Client: An arginine juts from one of my target's helices, just ahead of an acidic pair and a short loop. The target is fumarate hydratase from Enterobacterales, possibly just one domain: MDTDDQRREQVDQEVGCAVRRLIEENKAIDRDHLVAMLQLIQRDEAGTPREAALAAAAQLVALGK

My starting antibody Fv, numbered sequentially along each chain, is: VH: EVQLVESGGGLVQPGGSLRLSCVASGFTFSDDGMNWVRQAPGKGLEWLSYINGDGNKAYYADSVKGRFTISRDNAKNSMYLQMNSLRAEDTAVYYCVRVERREEDGLLIVLWGSWGQGTLVTVSS VL: DIVMTQSPLSLPVTPGEPASISCRSSQSLTLLDISLVDWYLQKPGQSPQLLIYLSDIRLSGVPDRFSGSGSGTDFTLKISRVEAEDVGVYYCMQYMDARTFGQGTRLEIK

Backbone model:
């Protein structure tokens, strides 16, 4: 199986996780809120297997990709 | 001012145990994940372990897994590294490292922005 | 187990001249155009300090003579004009999978 496809899916999963957290916290869903949420999660996950996908997700959303 | 102060280093025989401490100040300790990193004399840096802000997730490098245990006490602004079954190759300066979120050039980033000064562990017969 | 290999390991430089430090990884460190590589400087007698994150973004307070570049498996830190305060050991670090550092490049004034 392609490791790049698995990592891309992990990035998409982290974006989805952050969106659900925003909904749960009654916050607006827009670029700024999503980046902030991803980076809040990343700070708590830096050093775990999730770190790479969270870091990439935050930067991709910040760049509008 | 952010400060991280390591302590508990010293001389220990192979097979022995030692507990390192890192006392933090100048930020809300429980918000941030923390790491231990070591540097053997004349050698490079090696990441050892990570603990998240709540203290309920911990990860280890393969070289220390099963021998070292990271923990934290948020009420005391402290992080610990319990080191068991020490070997000569564990001789190093041990640093505690803070994971923080910082605004840089209009963007938020997550980085290892604060390092302590280190505490020396020597494992020798 | 991503291996980070730096070159050169020792880099004597005349003040005012450029310096270039290479870091190569055993696997790609680029995920959807985001490169998970940071650069640190450890000055003599000090703990490491972050200079460059995500391969090419300079931390505030780091002089603009420092720049980072690269993608995939090849990354470079450049100093356009070396100053005496730049002496120390430079490390690259990846965080694509766990965290590993290069062996370090000792920059010295000759």
């Amino acid at each position: 199986m392609d490791t790049d496809d698995q990592r891309r899916e992990q990035v998409d999963q982290e974006v989805g996780c952050a969106v659900r957290r925003l909904i749960e916290e009654n916050k607006a869903i827009d670029r700024d809120h999503l980046v902030a949420m991803l980076q809040l999660i990343q700070r708590d996950e830096a050093g775990t297997p999730r770190e790479a996908a969270l870091a990439a997700a935050a930067q991709l959303v910040a760049l509008g990709k | 001012e952010v400060q991280l102060v390591e302590s508990g280093g010293g001389l220990v025989q192979p097979g022995g145990s030692l507990r390192l401490s890192c006392v933090a100040s100048g930020f809300t300790f429980s918000d941030d994940g923390m790491n231990w990193v070591r540097q053997a004399p004349g050698k490079g840096l090696e990441w050892l372990s990570y603990i998240n802000g709540d203290g309920n997730k911990a990860y280890y490098a393969d070289s220390v897994k099963g021998r070292f245990t990271i923990s934290r006490d948020n009420a005391k602004n402290s992080m610990y590294l319990q080191m068991n079954s020490l070997r000569a190759e564990d001789t190093a300066v041990y640093y505690c490292v803070r994971v923080e979120r910082r605004e840089e050039d209009g963007l938020l980033i997550v980085l290892w922005g604060s390092w302590g000064q280190g505490t020396l562990v020597t494992v020798s017969s | 187990d991503i291996v980070m290999t730096q070159s050169p390991l020792s880099l004597p430089v005349t003040p005012g001249e450029p310096a270039s430090i290479s870091c190569r990884s055993s696997q790609s460190l680029t995920l959807l155009d985001i490169s998970l590589v940071d650069w640190y400087l450890q000055k003599p007698g000090q703990s490491p300090q972050l200079l460059i994150y995500l391969s090419d973004i300079r931390l505030s307070g780091v002089p603009d003579r420092f720049s980072g570049s690269g993608s995939g498996t090849d990354f470079t830190l450049k100093i356009s004009r070396v100053e005496a305060e730049d002496v120390g050991v430079y490390y690259c670090m990846q965080y694509m999978d766990a965290r590993t550092f290069g062996q370090g490049t000792r920059l010295e004034i000759k």

Consultant: Every structure and binding effect I describe is a prediction, not a measurement.

Client: Is the heavy Y59W/light L31G mutant a stronger binder than the start?

Consultant: No, it is predicted to be weaker. Heavy Tyr59 in CDR-H2 rests on target Thr48 and Pro49, and light Leu31 in CDR-L1 on target Arg7, Val11, Ala52 and Ala56. The mutant has no reliable placement, so neither swap can be singled out. The start remains the baseline.

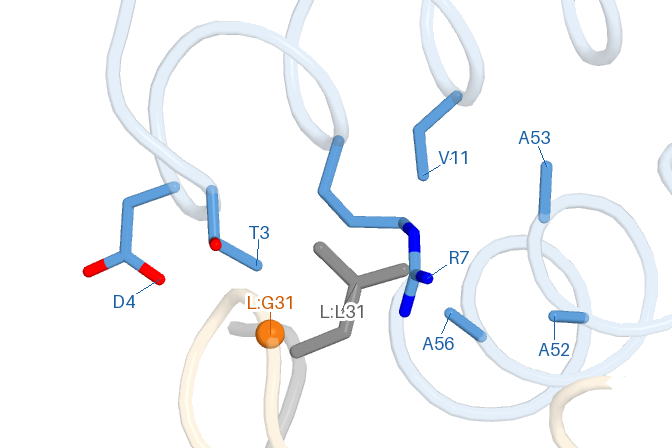
Light L31G near target Arg7, Val11, Ala52 and Ala56, with the old side chain gray, the new orange and the target blue. Here and below, any dashes link polar atoms that lie close in one sampled model; the description keeps to bonds found in a majority of the models.

Client: Would ordering light L36F give me a better binder?

Consultant: Yes, a better one by prediction. In CDR-L1, the leucine touches target Ala52, while phenylalanine also covers Ala55. Small alanines probably leave room for a flat ring against the helix. Nearby, the backbone hydrogen bond to target Gln39 passes from heavy Leu108 to heavy Gly106. This becomes the baseline.

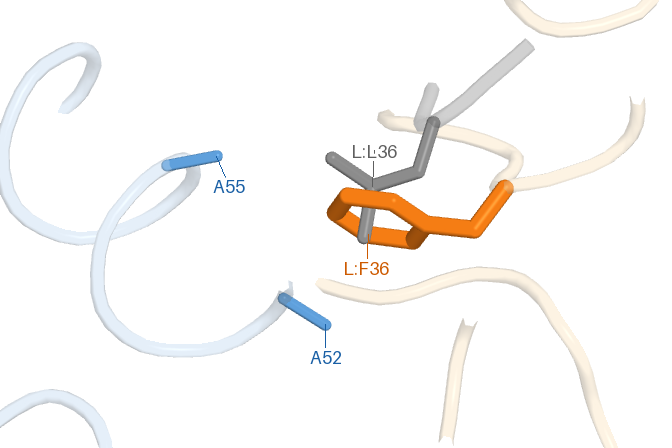
Light L36F beside target Ala52 and Ala55.

Client: Would heavy V110I bind better or worse than that?

Consultant: Better, as modelled. This CDR-H3 valine only grazes target Gln42, Ala46 and Glu51, whereas isoleucine settles against Ala46. The extra reach seems to close a gap, and the swap is kept.

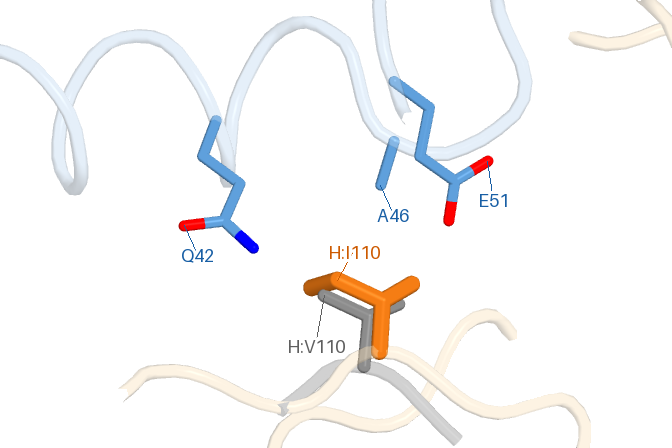
Heavy V110I with target Gln42, Ala46 and Glu51.

Client: Is heavy K57F/L108H stronger than the baseline?

Consultant: No, it is predicted to be equivalent. In CDR-H2, heavy Lys57 gives up salt bridges to target Asp44 and Glu45 for a ring against Thr48, also removing a positive charge near target Arg50. In CDR-H3, histidine loses the leucine's packing on target Gln42 and Arg43 but adds a backbone hydrogen bond to Gln39. Gains and losses may cancel, and neither swap is kept.

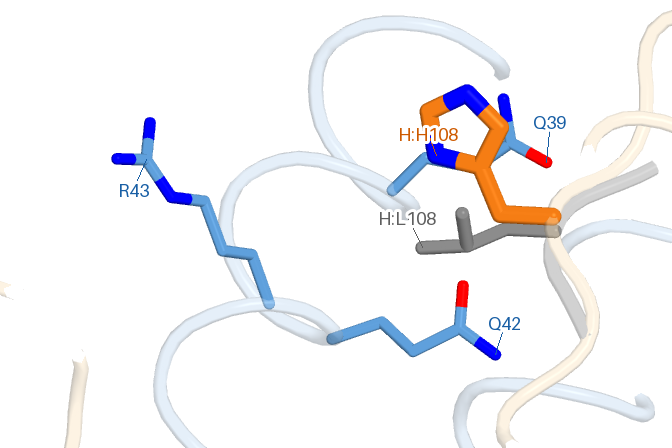
Heavy L108H with target Gln39, Gln42 and Arg43.

Client: Would ordering heavy L107T/light L31F get me a better binder?

Consultant: No, the prediction is a far worse one. Heavy Leu107 in CDR-H3 lies against target Gln59, while threonine merely brushes Ala62. Light Phe31 gains target Ala52 and Ala53 but loses Arg8. The antibody shifts, and heavy Tyr50 leaves target Gly47 and Thr48. The ring may be too bulky, though either swap could be responsible.

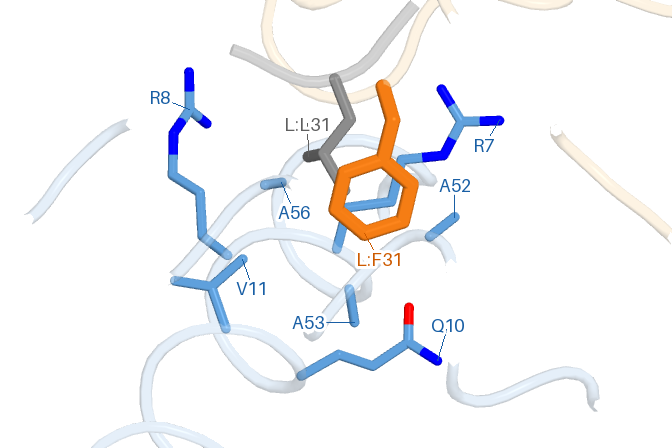
Light L31F among target Arg7, Arg8, Val11, Ala52, Ala53 and Ala56.

Client: Would light F36Y bind better or worse?

Consultant: Neither; I expect about the same. Tyrosine covers target Ala52 and Ala55 just as phenylalanine does, and its hydroxyl finds no evident partner. The ring appears to be what counts, so phenylalanine stays.

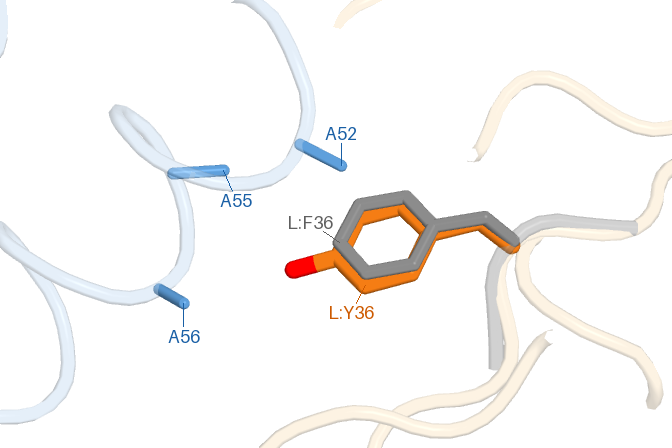
Light F36Y beside target Ala52, Ala55 and Ala56.

Client: Is light L31I a stronger binder?

Consultant: No, it is predicted to be much weaker. Leucine reaches target Arg7, Arg8, Val11 and Ala56, bridging two helices. Isoleucine picks up Ala52 but drops Arg8 and Val11, and light Leu32 loses its backbone hydrogen bond to target Gln59. The two side chains are equal in size and both greasy, so shape is the likely cause.

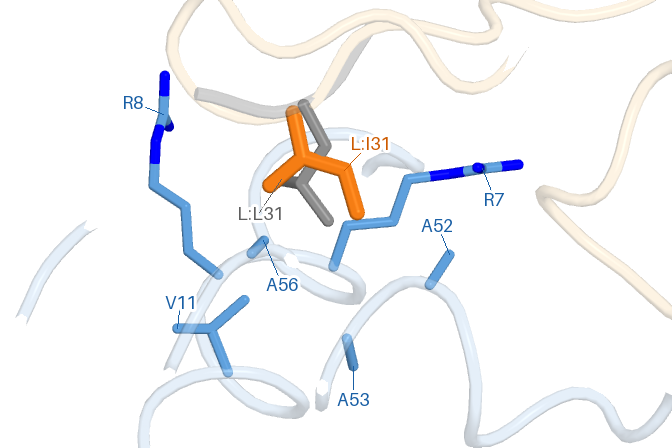
Light L31I among target Arg7, Arg8, Val11, Ala52 and Ala56.

Client: Would I get a better binder by ordering heavy L108V/light M96A?

Consultant: No, a far worse one, according to the prediction. Heavy Val108 retains target Gln39 and Gln42 but no longer reaches Arg43. In CDR-L3, light Met96 lies along target Arg7, where alanine offers just a backbone hydrogen bond. Both swaps strip packing from an arginine, which may explain the drop, but I cannot apportion it.

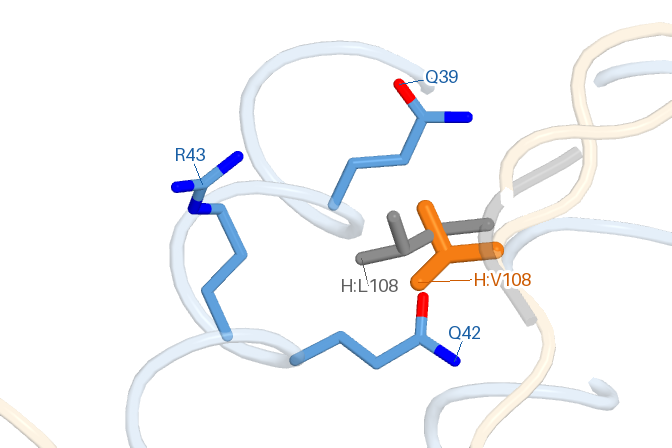
Heavy L108V with target Gln39, Gln42 and Arg43.

Client: Does heavy Y59F bind better or worse than the baseline?

Consultant: Neither; it is modelled as about the same. Both rings sit on target Thr48 and Pro49, so the hydroxyl looks dispensable. Tyrosine stays.

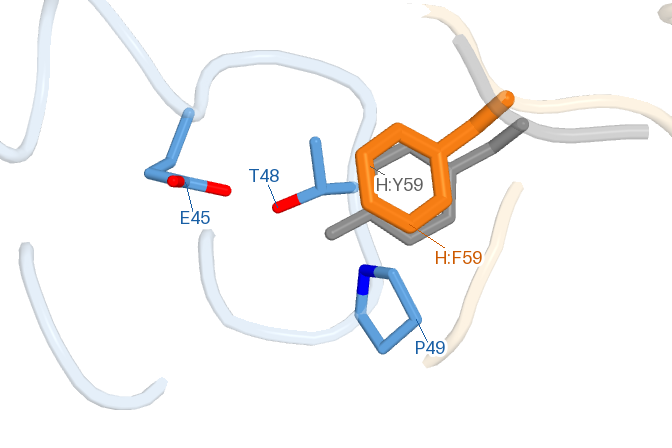
Heavy Y59F near target Glu45, Thr48 and Pro49.

Client: Is the light L31Q mutant stronger?

Consultant: No, it is predicted to be far weaker. Glutamine holds on to target Val11 and Ala56 but loses Arg7 and Arg8, and heavy Lys57 loses its salt bridge to target Asp44. A polar amide probably suits this patch poorly. Taken with isoleucine, that suggests leucine's shape and nonpolar character both matter.

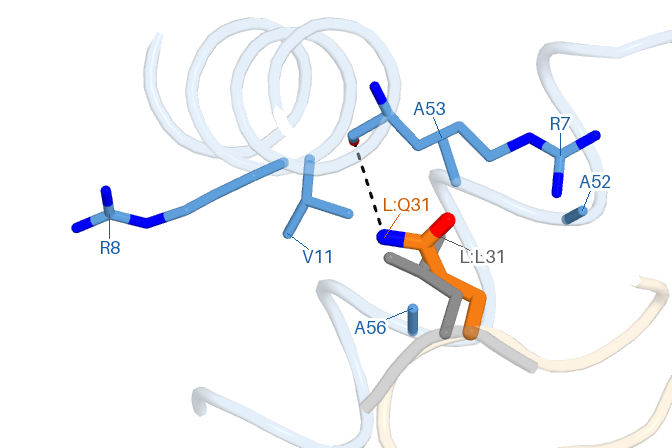
Light L31Q among target Arg7, Arg8, Val11 and Ala56.

Client: Would ordering heavy R101H/I110Q give me a better binder than I have now?

Consultant: Yes, I expect a better one. In CDR-H3, heavy Arg101 presses its positive charge close to target Arg43. Histidine, usually neutral, keeps the packing and adds a hydrogen bond there. Heavy Gln110 trades packing on target Ala46 for a hydrogen bond to Glu51. Relieved repulsion and polar pairing are both plausible reasons, so the pair shares the credit and enters the baseline.

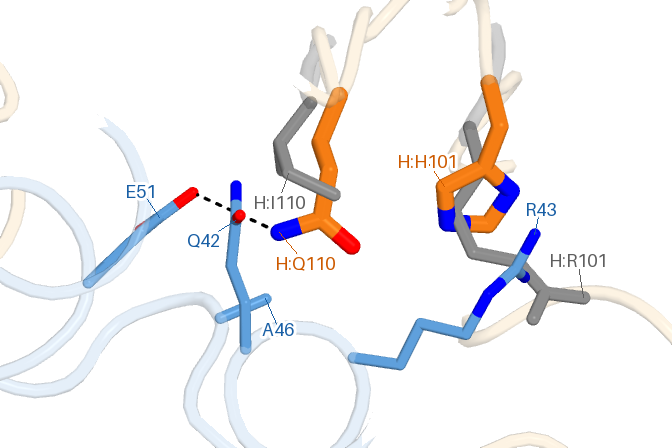
Heavy R101H/I110Q with target Gln42, Arg43, Ala46 and Glu51.

Client: Would light A98L bind better or worse?

Consultant: Better, by prediction. This CDR-L3 alanine scarcely reaches the target loop, while leucine lies against its Thr48 and Pro49. Heavy Tyr50 also gains hydrogen bonds to the backbone of target Asp44 and Ala46, while losing one to Arg43. The larger nonpolar side chain likely helps seat the loop, and it is carried forward.

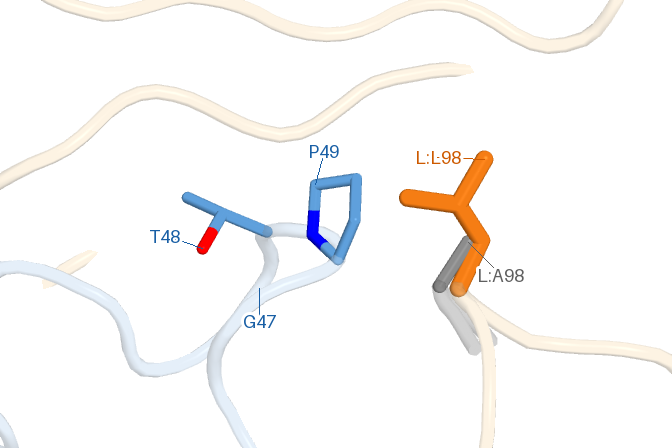
Light A98L beside target Gly47, Thr48 and Pro49.

Client: Is heavy K57N stronger than the new baseline?

Consultant: No, the two are computed to be equivalent. Asparagine replaces the lysine's salt bridges with hydrogen bonds to target Glu45 and the backbone of Asp44. Lysine's attraction to those acids may be offset by nearby target Arg50, which would also fit the earlier phenylalanine result. Lysine stays.

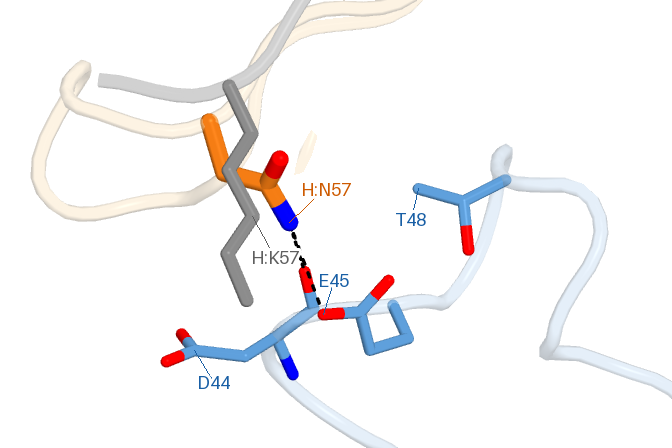
Heavy K57N with target Asp44, Glu45 and Thr48.

Client: Would ordering heavy G106I/light L59Y gain me anything?

Consultant: No, I expect an equivalent binder. In CDR-H3, isoleucine keeps the glycine's backbone hydrogen bond to target Gln39 and adds packing on Ala62 and Leu63. Light position 59, in CDR-L2, makes no lasting contact either way. The contacts don't explain why the added packing brings no gain. Neither swap is kept.

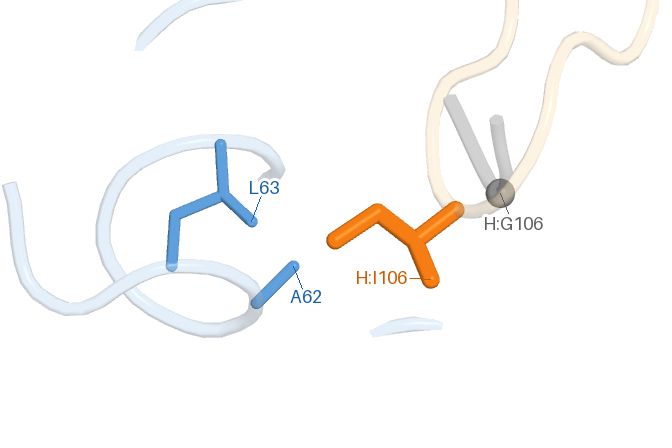
Heavy G106I beside target Ala62 and Leu63.

Client: Would heavy L107Q bind better or worse?

Consultant: Neither; about the same is predicted. Leucine touches target Gln59 and Leu63, and glutamine only Gln59, so the Leu63 contact seems expendable. The baseline stands.

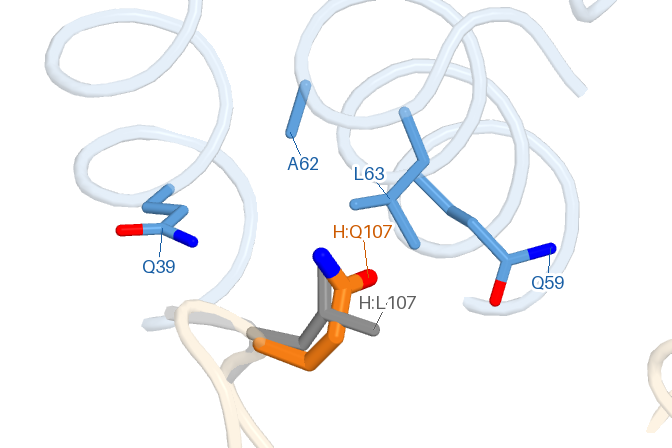
Heavy L107Q with target Gln39, Gln59, Ala62 and Leu63.

Client: Which design comes out best?

Consultant: The one with heavy R101H/V110Q and light L36F/A98L, predicted to bind far better than the start: VH: EVQLVESGGGLVQPGGSLRLSCVASGFTFSDDGMNWVRQAPGKGLEWLSYINGDGNKAYYADSVKGRFTISRDNAKNSMYLQMNSLRAEDTAVYYCVRVEHREEDGLLIQLWGSWGQGTLVTVSS VL: DIVMTQSPLSLPVTPGEPASISCRSSQSLTLLDISFVDWYLQKPGQSPQLLIYLSDIRLSGVPDRFSGSGSGTDFTLKISRVEAEDVGVYYCMQYMDLRTFGQGTRLEIK

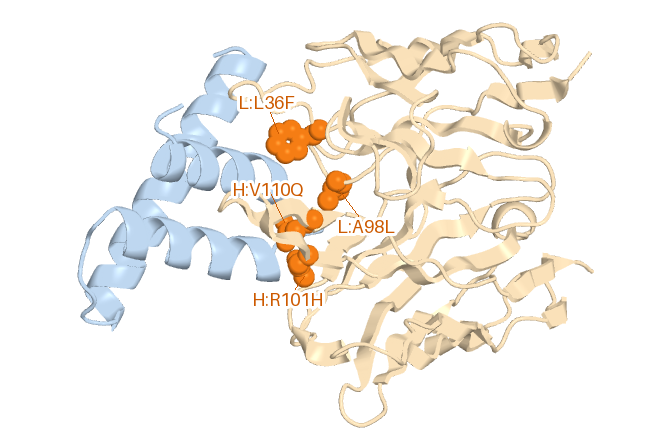
The final complex, target pale blue and binder pale orange, with side chains that differ from the start as orange spheres.

Client: So what does this target want from a binder?

Consultant: The predictions favor well-fitted nonpolar side chains on the light chain: Leu31 between target Arg7, Arg8, Val11 and Ala56, an aromatic ring at 36 over target Ala52 and Ala55, and Leu98 on target Thr48 and Pro49. Heavy Tyr50 and a ring at heavy 59 hold that same loop, while light Arg99 pairs with target Glu51.

Around target Gln42 and Arg43, they favor heavy His101 together with Gln110, which in the final model hydrogen-bonds to the Gln42 backbone. Heavy Glu103 supplies a salt bridge to Arg43. Heavy 57 and 107 look more forgiving.

They argue against replacing light Leu31, against shortening heavy Leu108 and light Met96 together and, more tentatively, against a positive charge beside target Arg43.